Student: A tryptophan sits among leucine, methionine and tyrosine side chains on our target, a DUF4913 domain-containing protein, with an acidic loop nearby.

The target sequence is: MTAEPQTDGEEPTEEELTQQFVMWVELMIHDAESVPDTNNERYWCPQWWAHPEAVSRLSALHSAYAQAVTDDTLSAWWVQHWDSHTRVLFSQHGPFENCQTRHTFHDRADSYTPRLLTEAPPTGWTP

The starting minibinder, our first working design, is: SRRRRRRELRSIARRLIRFLRRRLRDVDDDDGREGRRLRELLRFVEKVRRLLNDDDADDDAIDANAYFLIFLYNHFIRR

Predicted complex (target, then binder):
Amino acid sequence: MTAEPQTDGEEPTEEELTQQFVMWVELMIHDAESVPDTNNERYWCPQWWAHPEAVSRLSALHSAYAQAVTDDTLSAWWVQHWDSHTRVLFSQHGPFENCQTRHTFHDRADSYTPRLLTEAPPTGWTP
Amino acid sequence: SRRRRRRELRSIARRLIRFLRRRLRDVDDDDGREGRRLRELLRFVEKVRRLLNDDDADDDAIDANAYFLIFLYNHFIRR
């Protein structure tokens, strides 16, 4: 018997779930480029995983996709989730603004000067 | 039903395996990104096929893998 995982009740490991997420993103992006794009205004980054907002949005899209498959509601997923998030993700003002064929977010993170500052709420503040 | 869903998933898995093996034979750069991705996908689909053929397999384990199998089918076969 090989050193493979147990045969019965094999749920994906955390590593396998990550690999499924990554492959899902890659295939979805390949599909987004299904038409030759002389006028494609979509912004993207080959290192999408280095952009926290992109990872958060894509992770949410992926989870909603899995649920939509179970519920047989993929049409709603495209209209309500994919279209809304990719409007932000692919926007020239989105998380990939300074990328395209190569990642440039790295320089801003390494030469830390935050642009969106925060202050702690007053004591006793509640939402 | 559960039995009908498993039969559909088995059919999907068999079609995906045939497609992925054919695509792997056609890849020029076996060490390239496409070749590695296709091998990873084939390993996944073969794992799911083994689960689907195991009458004792937990439905939760099948469900955890089924959405990605269906996604691959839509991507590669139903395009």

Tutor: That tryptophan is target W24. All structures and outcomes here are computed predictions, not measurements, and real binding may differ. Every mutation is in the binder.

Student: A61, in the binder's third helix, touches target E10. Could A61→V cost the binder some grip?

Tutor: No, the predicted grip stays as before. Valine also reaches target E11, to no evident benefit, so A61 stays.

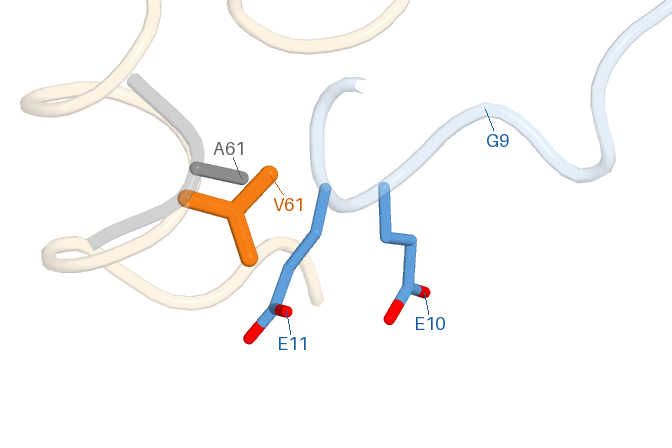
A61→V beside target G9, E10 and E11, with the old side chain gray, the new one orange and target residues blue. Throughout, dashed lines are the polar contacts of just the one model drawn; a bond that most other predictions lack is treated as absent in the text.

Student: Binder loop residue D58 lies near the like-charged target E11, A64 touches target P12, and F71 nestles against target W24, L27, M28 and Y65. True or false: D58→N + A64→V + F71→I weakens predicted binding.

Tutor: True. The binder has no reliable placement. Losing the ring from that hydrophobic patch may matter, but the three mutations cannot be separated.

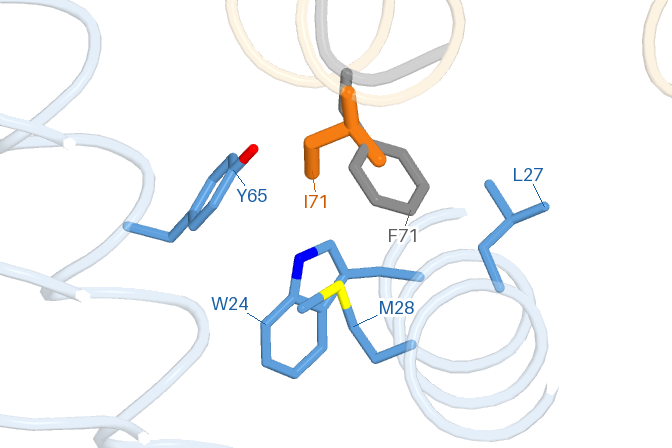
F71→I with target W24, L27, M28 and Y65.

Student: Binder Y67 hydrogen-bonds to target Q20 and H62 and rests against H62, A66 and V69. Is D58→Y + Y67→E + F71→V an improvement or a regression?

Tutor: Neither; it is predicted to perform on par and is not kept. The binder shifts: Y58 grazes target G9, E67 meets target A66, and V71 meets target Y65 and A66. Binder R37 and L51 lose their contacts with target E26 and E10. New contacts may compensate, from N65 to target P12 and from N74 to target Y65 and V69.

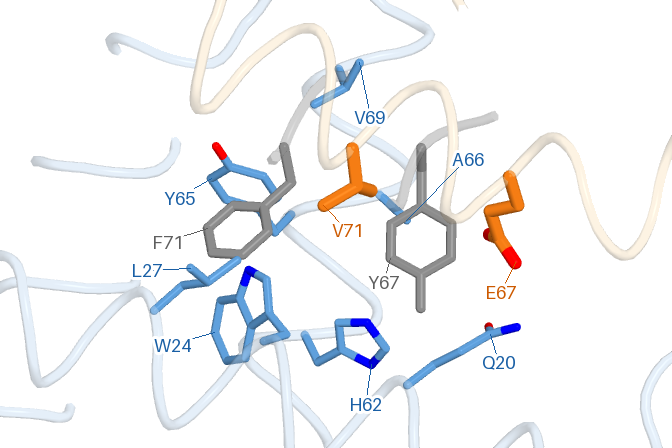
F71→V and Y67→E amid target residues including W24, H62, Y65 and A66.

Student: Binder F68 lies against target Q20 and W24, and A61 against target E10. True or false: with A61→T + F68→Q, the binder falls short of the working design.

Tutor: True, it is expected to bind less well, and its position becomes uncertain. Since position 61 accepts valine, losing the ring at 68 is the likelier cause.

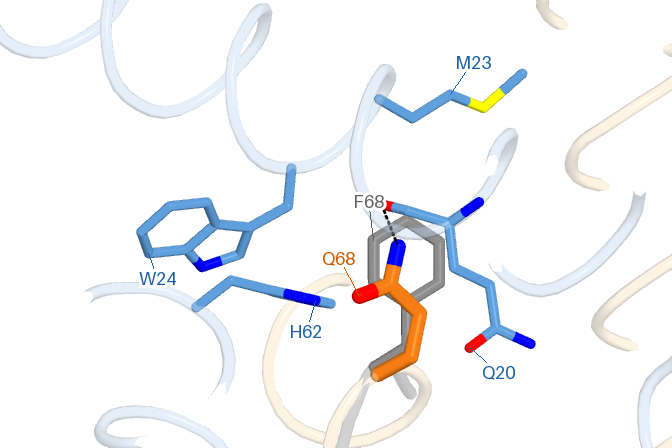
F68→Q with target Q20, M23, W24 and H62.

Student: After F71→H alone, at the patch around target W24, how well does it bind?

Tutor: Probably less well, as no dependable complex is predicted. Histidine is aromatic but smaller and more polar, which may suit these greasy neighbors poorly.

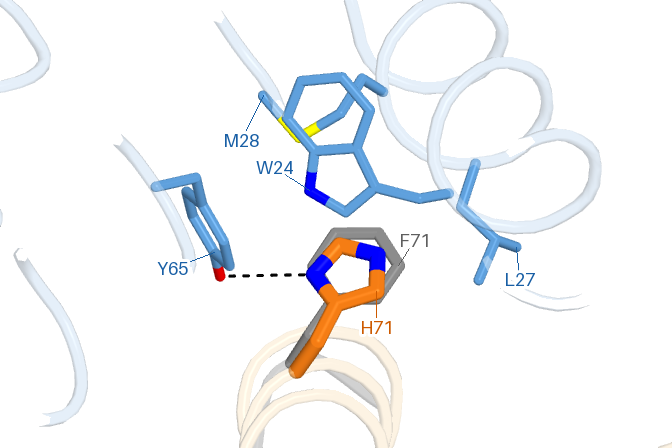
F71→H facing target W24, L27, M28 and Y65.

Student: Binder R33, in the second helix, has no steady target contact. Could R33→L + F71→L loosen the grip?

Tutor: Yes, the modelled grip loosens, leaving no clear binding arrangement. Leucine is hydrophobic but may not reproduce phenylalanine's flat face, though R33→L could contribute too.

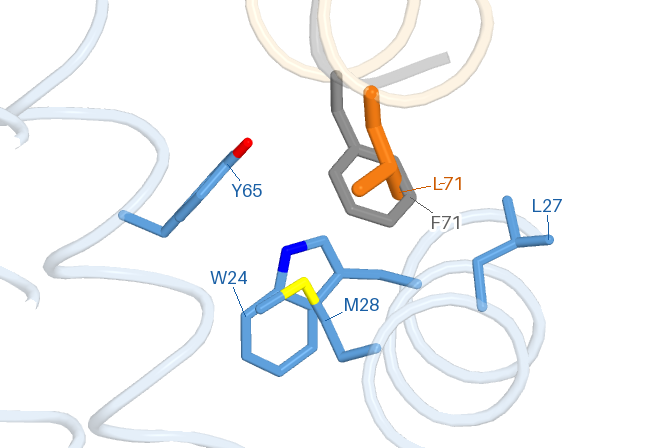
F71→L beside target W24, L27, M28 and Y65.

Student: Binder loop residue D54 has no lasting target partner, while A61 touches target E10. Is D54→H + A61→R a gain or a loss?

Tutor: Neither, by prediction, so it is set aside. R61 forms salt bridges with target E10 and E11, and H54 stays unengaged. Such bridges may barely repay the cost of displacing water.

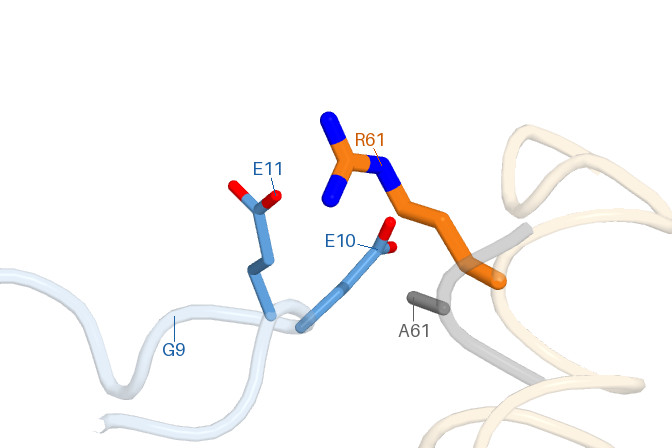
A61→R beside target G9, E10 and E11.

Student: True or false: F71→Y, at the ring contacting target W24 and its neighbors, makes a weaker binder.

Tutor: True in the prediction, which cannot settle on a placement. Tyrosine adds only a hydroxyl, so the patch may lack room or a partner for it.

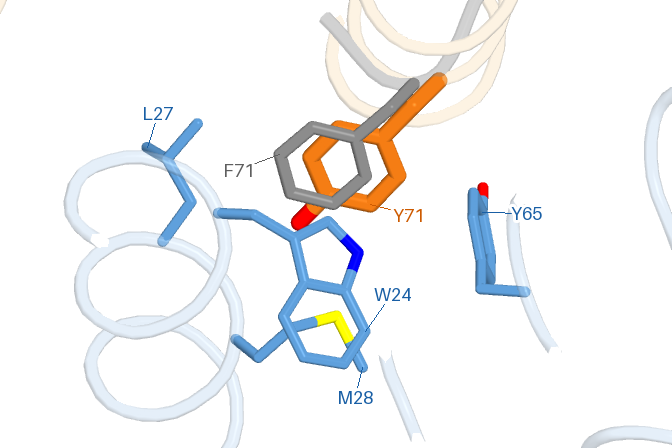
F71→Y with target W24, L27, M28 and Y65.

Student: Binder L51 touches target E10, and D58 sits near target E11. Is L51→R + D58→R + F71→V an improvement or a regression?

Tutor: A predicted regression, without a trustworthy structure to explain it. Arginines seem suited to the acidic loop, and V71 was tolerated in the third step, so that tolerance may depend on the accompanying mutations.

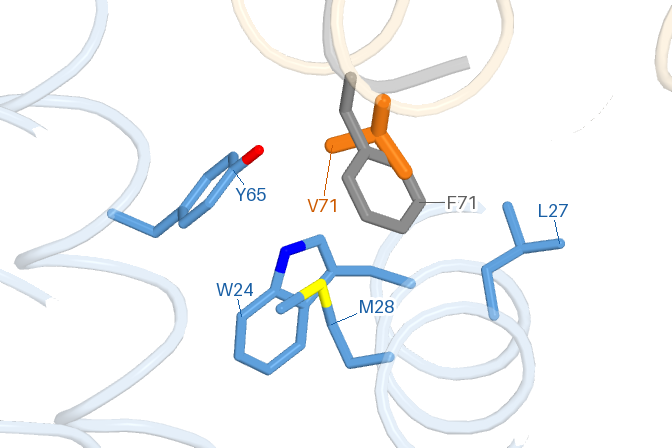
F71→V facing target W24, L27, M28 and Y65.

Student: True or false: with F68→V, beside target Q20 and W24, the binder no longer matches the working design.

Tutor: True, computed binding drops and the fit is unresolved. Valine is still hydrophobic, but probably too short to cover the same surface.

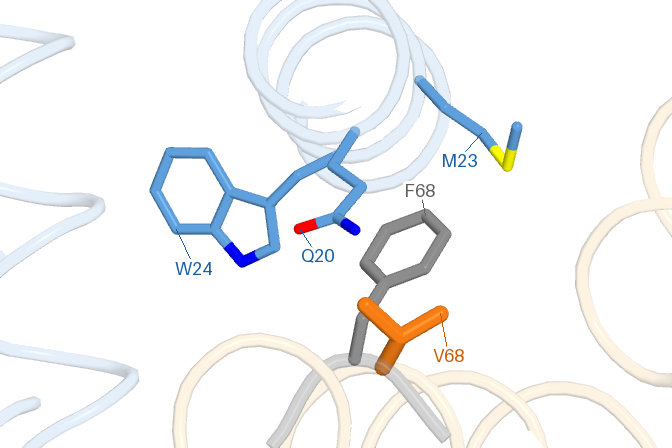
F68→V with target Q20, M23 and W24.

Student: Binder A64 rests on target P12. After A64→K, how well does it bind?

Tutor: About as well as before, the prediction suggests, so A64 stays. Lysine keeps the contact with target P12 and adds a salt bridge to E11. Again, pairing charges with this loop seems to earn little.

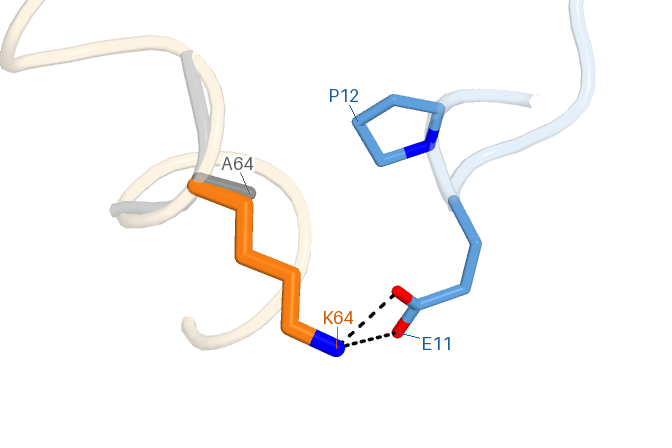
A64→K beside target E11 and P12.

Student: Could A64→V + F68→N, facing target P12, Q20 and W24, cost some grip?

Tutor: Yes, the expected grip loosens, and no convincing arrangement emerges. Small, polar asparagine probably replaces the ring poorly, although V64 may share the blame.

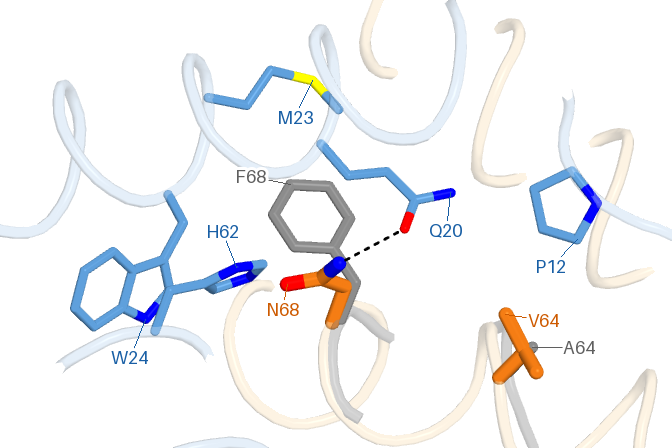
F68→N and A64→V with target P12, Q20, M23, W24 and H62.

Student: True or false: F68→K, at that same contact with target Q20 and W24, weakens predicted binding.

Tutor: True, and the binder's placement is doubtful. Lysine has length but is charged and flexible. Like the other replacements here, it lacks the broad nonpolar face this spot seems to favor.

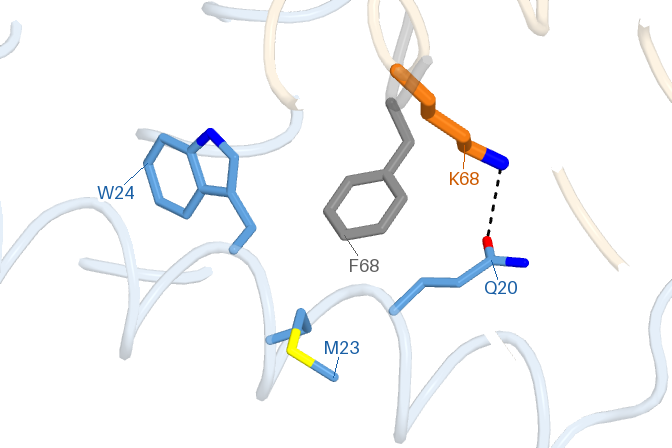
F68→K beside target Q20, M23 and W24.

Student: Binder H75, late in the third helix, touches target L27 and hydrogen-bonds to D31, while binder D54 has no steady partner. Is D54→N + H75→Y an improvement or a regression?

Tutor: A predicted improvement, and it becomes the working design. Y75 keeps both interactions, leans against target D31 and hydrogen-bonds to the backbone of L27. Elsewhere, binder N65 gains contact with target P12, and Y67 loses its bond to target Q20. With N54 unengaged, tyrosine's longer reach is a plausible explanation, though no variant isolates it.

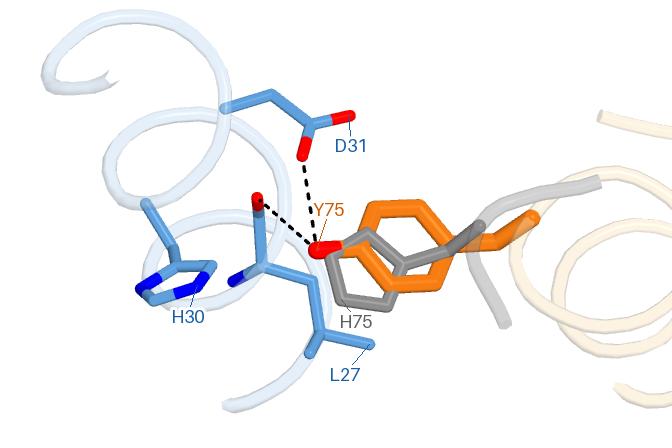
H75→Y with target L27, H30 and D31.

Student: Binder A64 and N65 now touch target P12, and N65 hydrogen-bonds to the backbone of target E10. Binder Y67 bonds to target H62 and contacts target Y65, A66 and V69. True or false: A64→K + N65→Y + Y67→P falls short of the working design.

Tutor: False; it is predicted to bind better, and all three are carried forward. K64 touches target P12 and forms a salt bridge with E11. Binder Y65 keeps asparagine's contacts and adds a hydrogen bond to target E16. P67 touches only target A66, while binder F44 now meets target Q20. The gains may outweigh the lost contacts and proline's usual strain on a helix, but no single mutation can be credited.

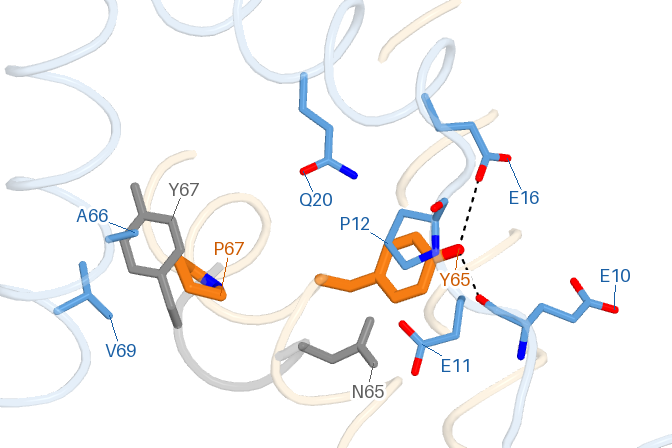
N65→Y and Y67→P amid target residues including E10, P12, E16 and A66.

Student: That F44, against target Q20, sits in the binder's second helix. Could F44→Q cost some grip?

Tutor: No, the predicted grip tightens greatly, and the mutation is kept. Q44 hydrogen-bonds to target Q19 and Q20 and lies against E16. Binder R37 and E40 gain contact with target M23, and R43 forms a salt bridge with target E16. Meanwhile, binder Y65 loses its bond to target E10, and F68 loses contact with target M23 and W24. An amide probably suits this polar stretch because it offers hydrogen bonds that phenylalanine cannot.

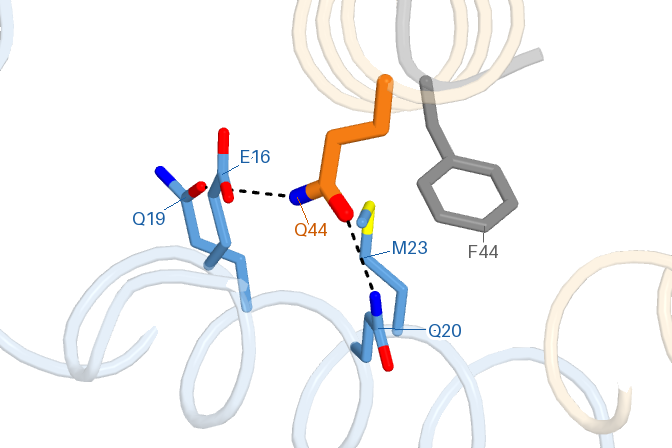
F44→Q with target E16, Q19, Q20 and M23.

Student: Which design is best overall?

Tutor: The one carrying F44→Q + D54→N + A64→K + N65→Y + Y67→P + H75→Y. It is predicted to bind far better than the start, with a confidently modelled interface.

Its sequence is: SRRRRRRELRSIARRLIRFLRRRLRDVDDDDGREGRRLRELLRQVEKVRRLLNNDDADDDAIDKYAPFLIFLYNYFIRR

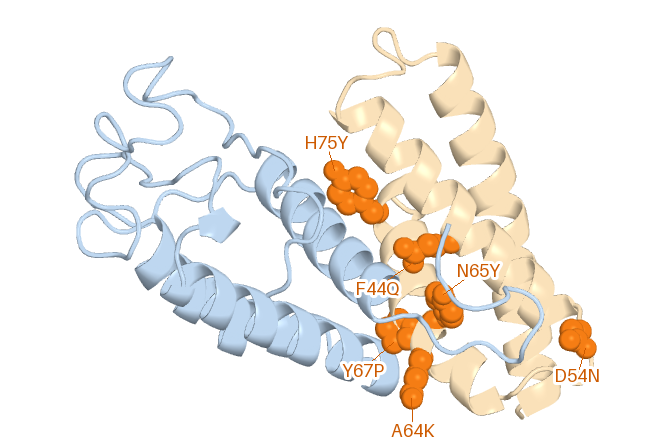
The final complex, with the target pale blue, the binder pale orange and side chains that differ from the start as orange spheres.

Student: So what does this target want from a binder?

Tutor: The predictions favor two phenylalanines on the third helix: F71 against target W24, L27, M28 and Y65, and F68 against target Q20. Around them they favor hydrogen bonding, most clearly from Q44 to target Q19 and Q20. Binder Y75, reaching target L27 and D31, and binder Y65, reaching target E16, belong to favorable combinations. Binder R37, R43, K47 and R79 supply positive partners for target E26, E16 and D31.

The predictions discourage smaller or more polar residues at binder positions 68 and 71, where only one shifted combination holds level. They also give little reward for simply adding salt bridges to target E10 and E11.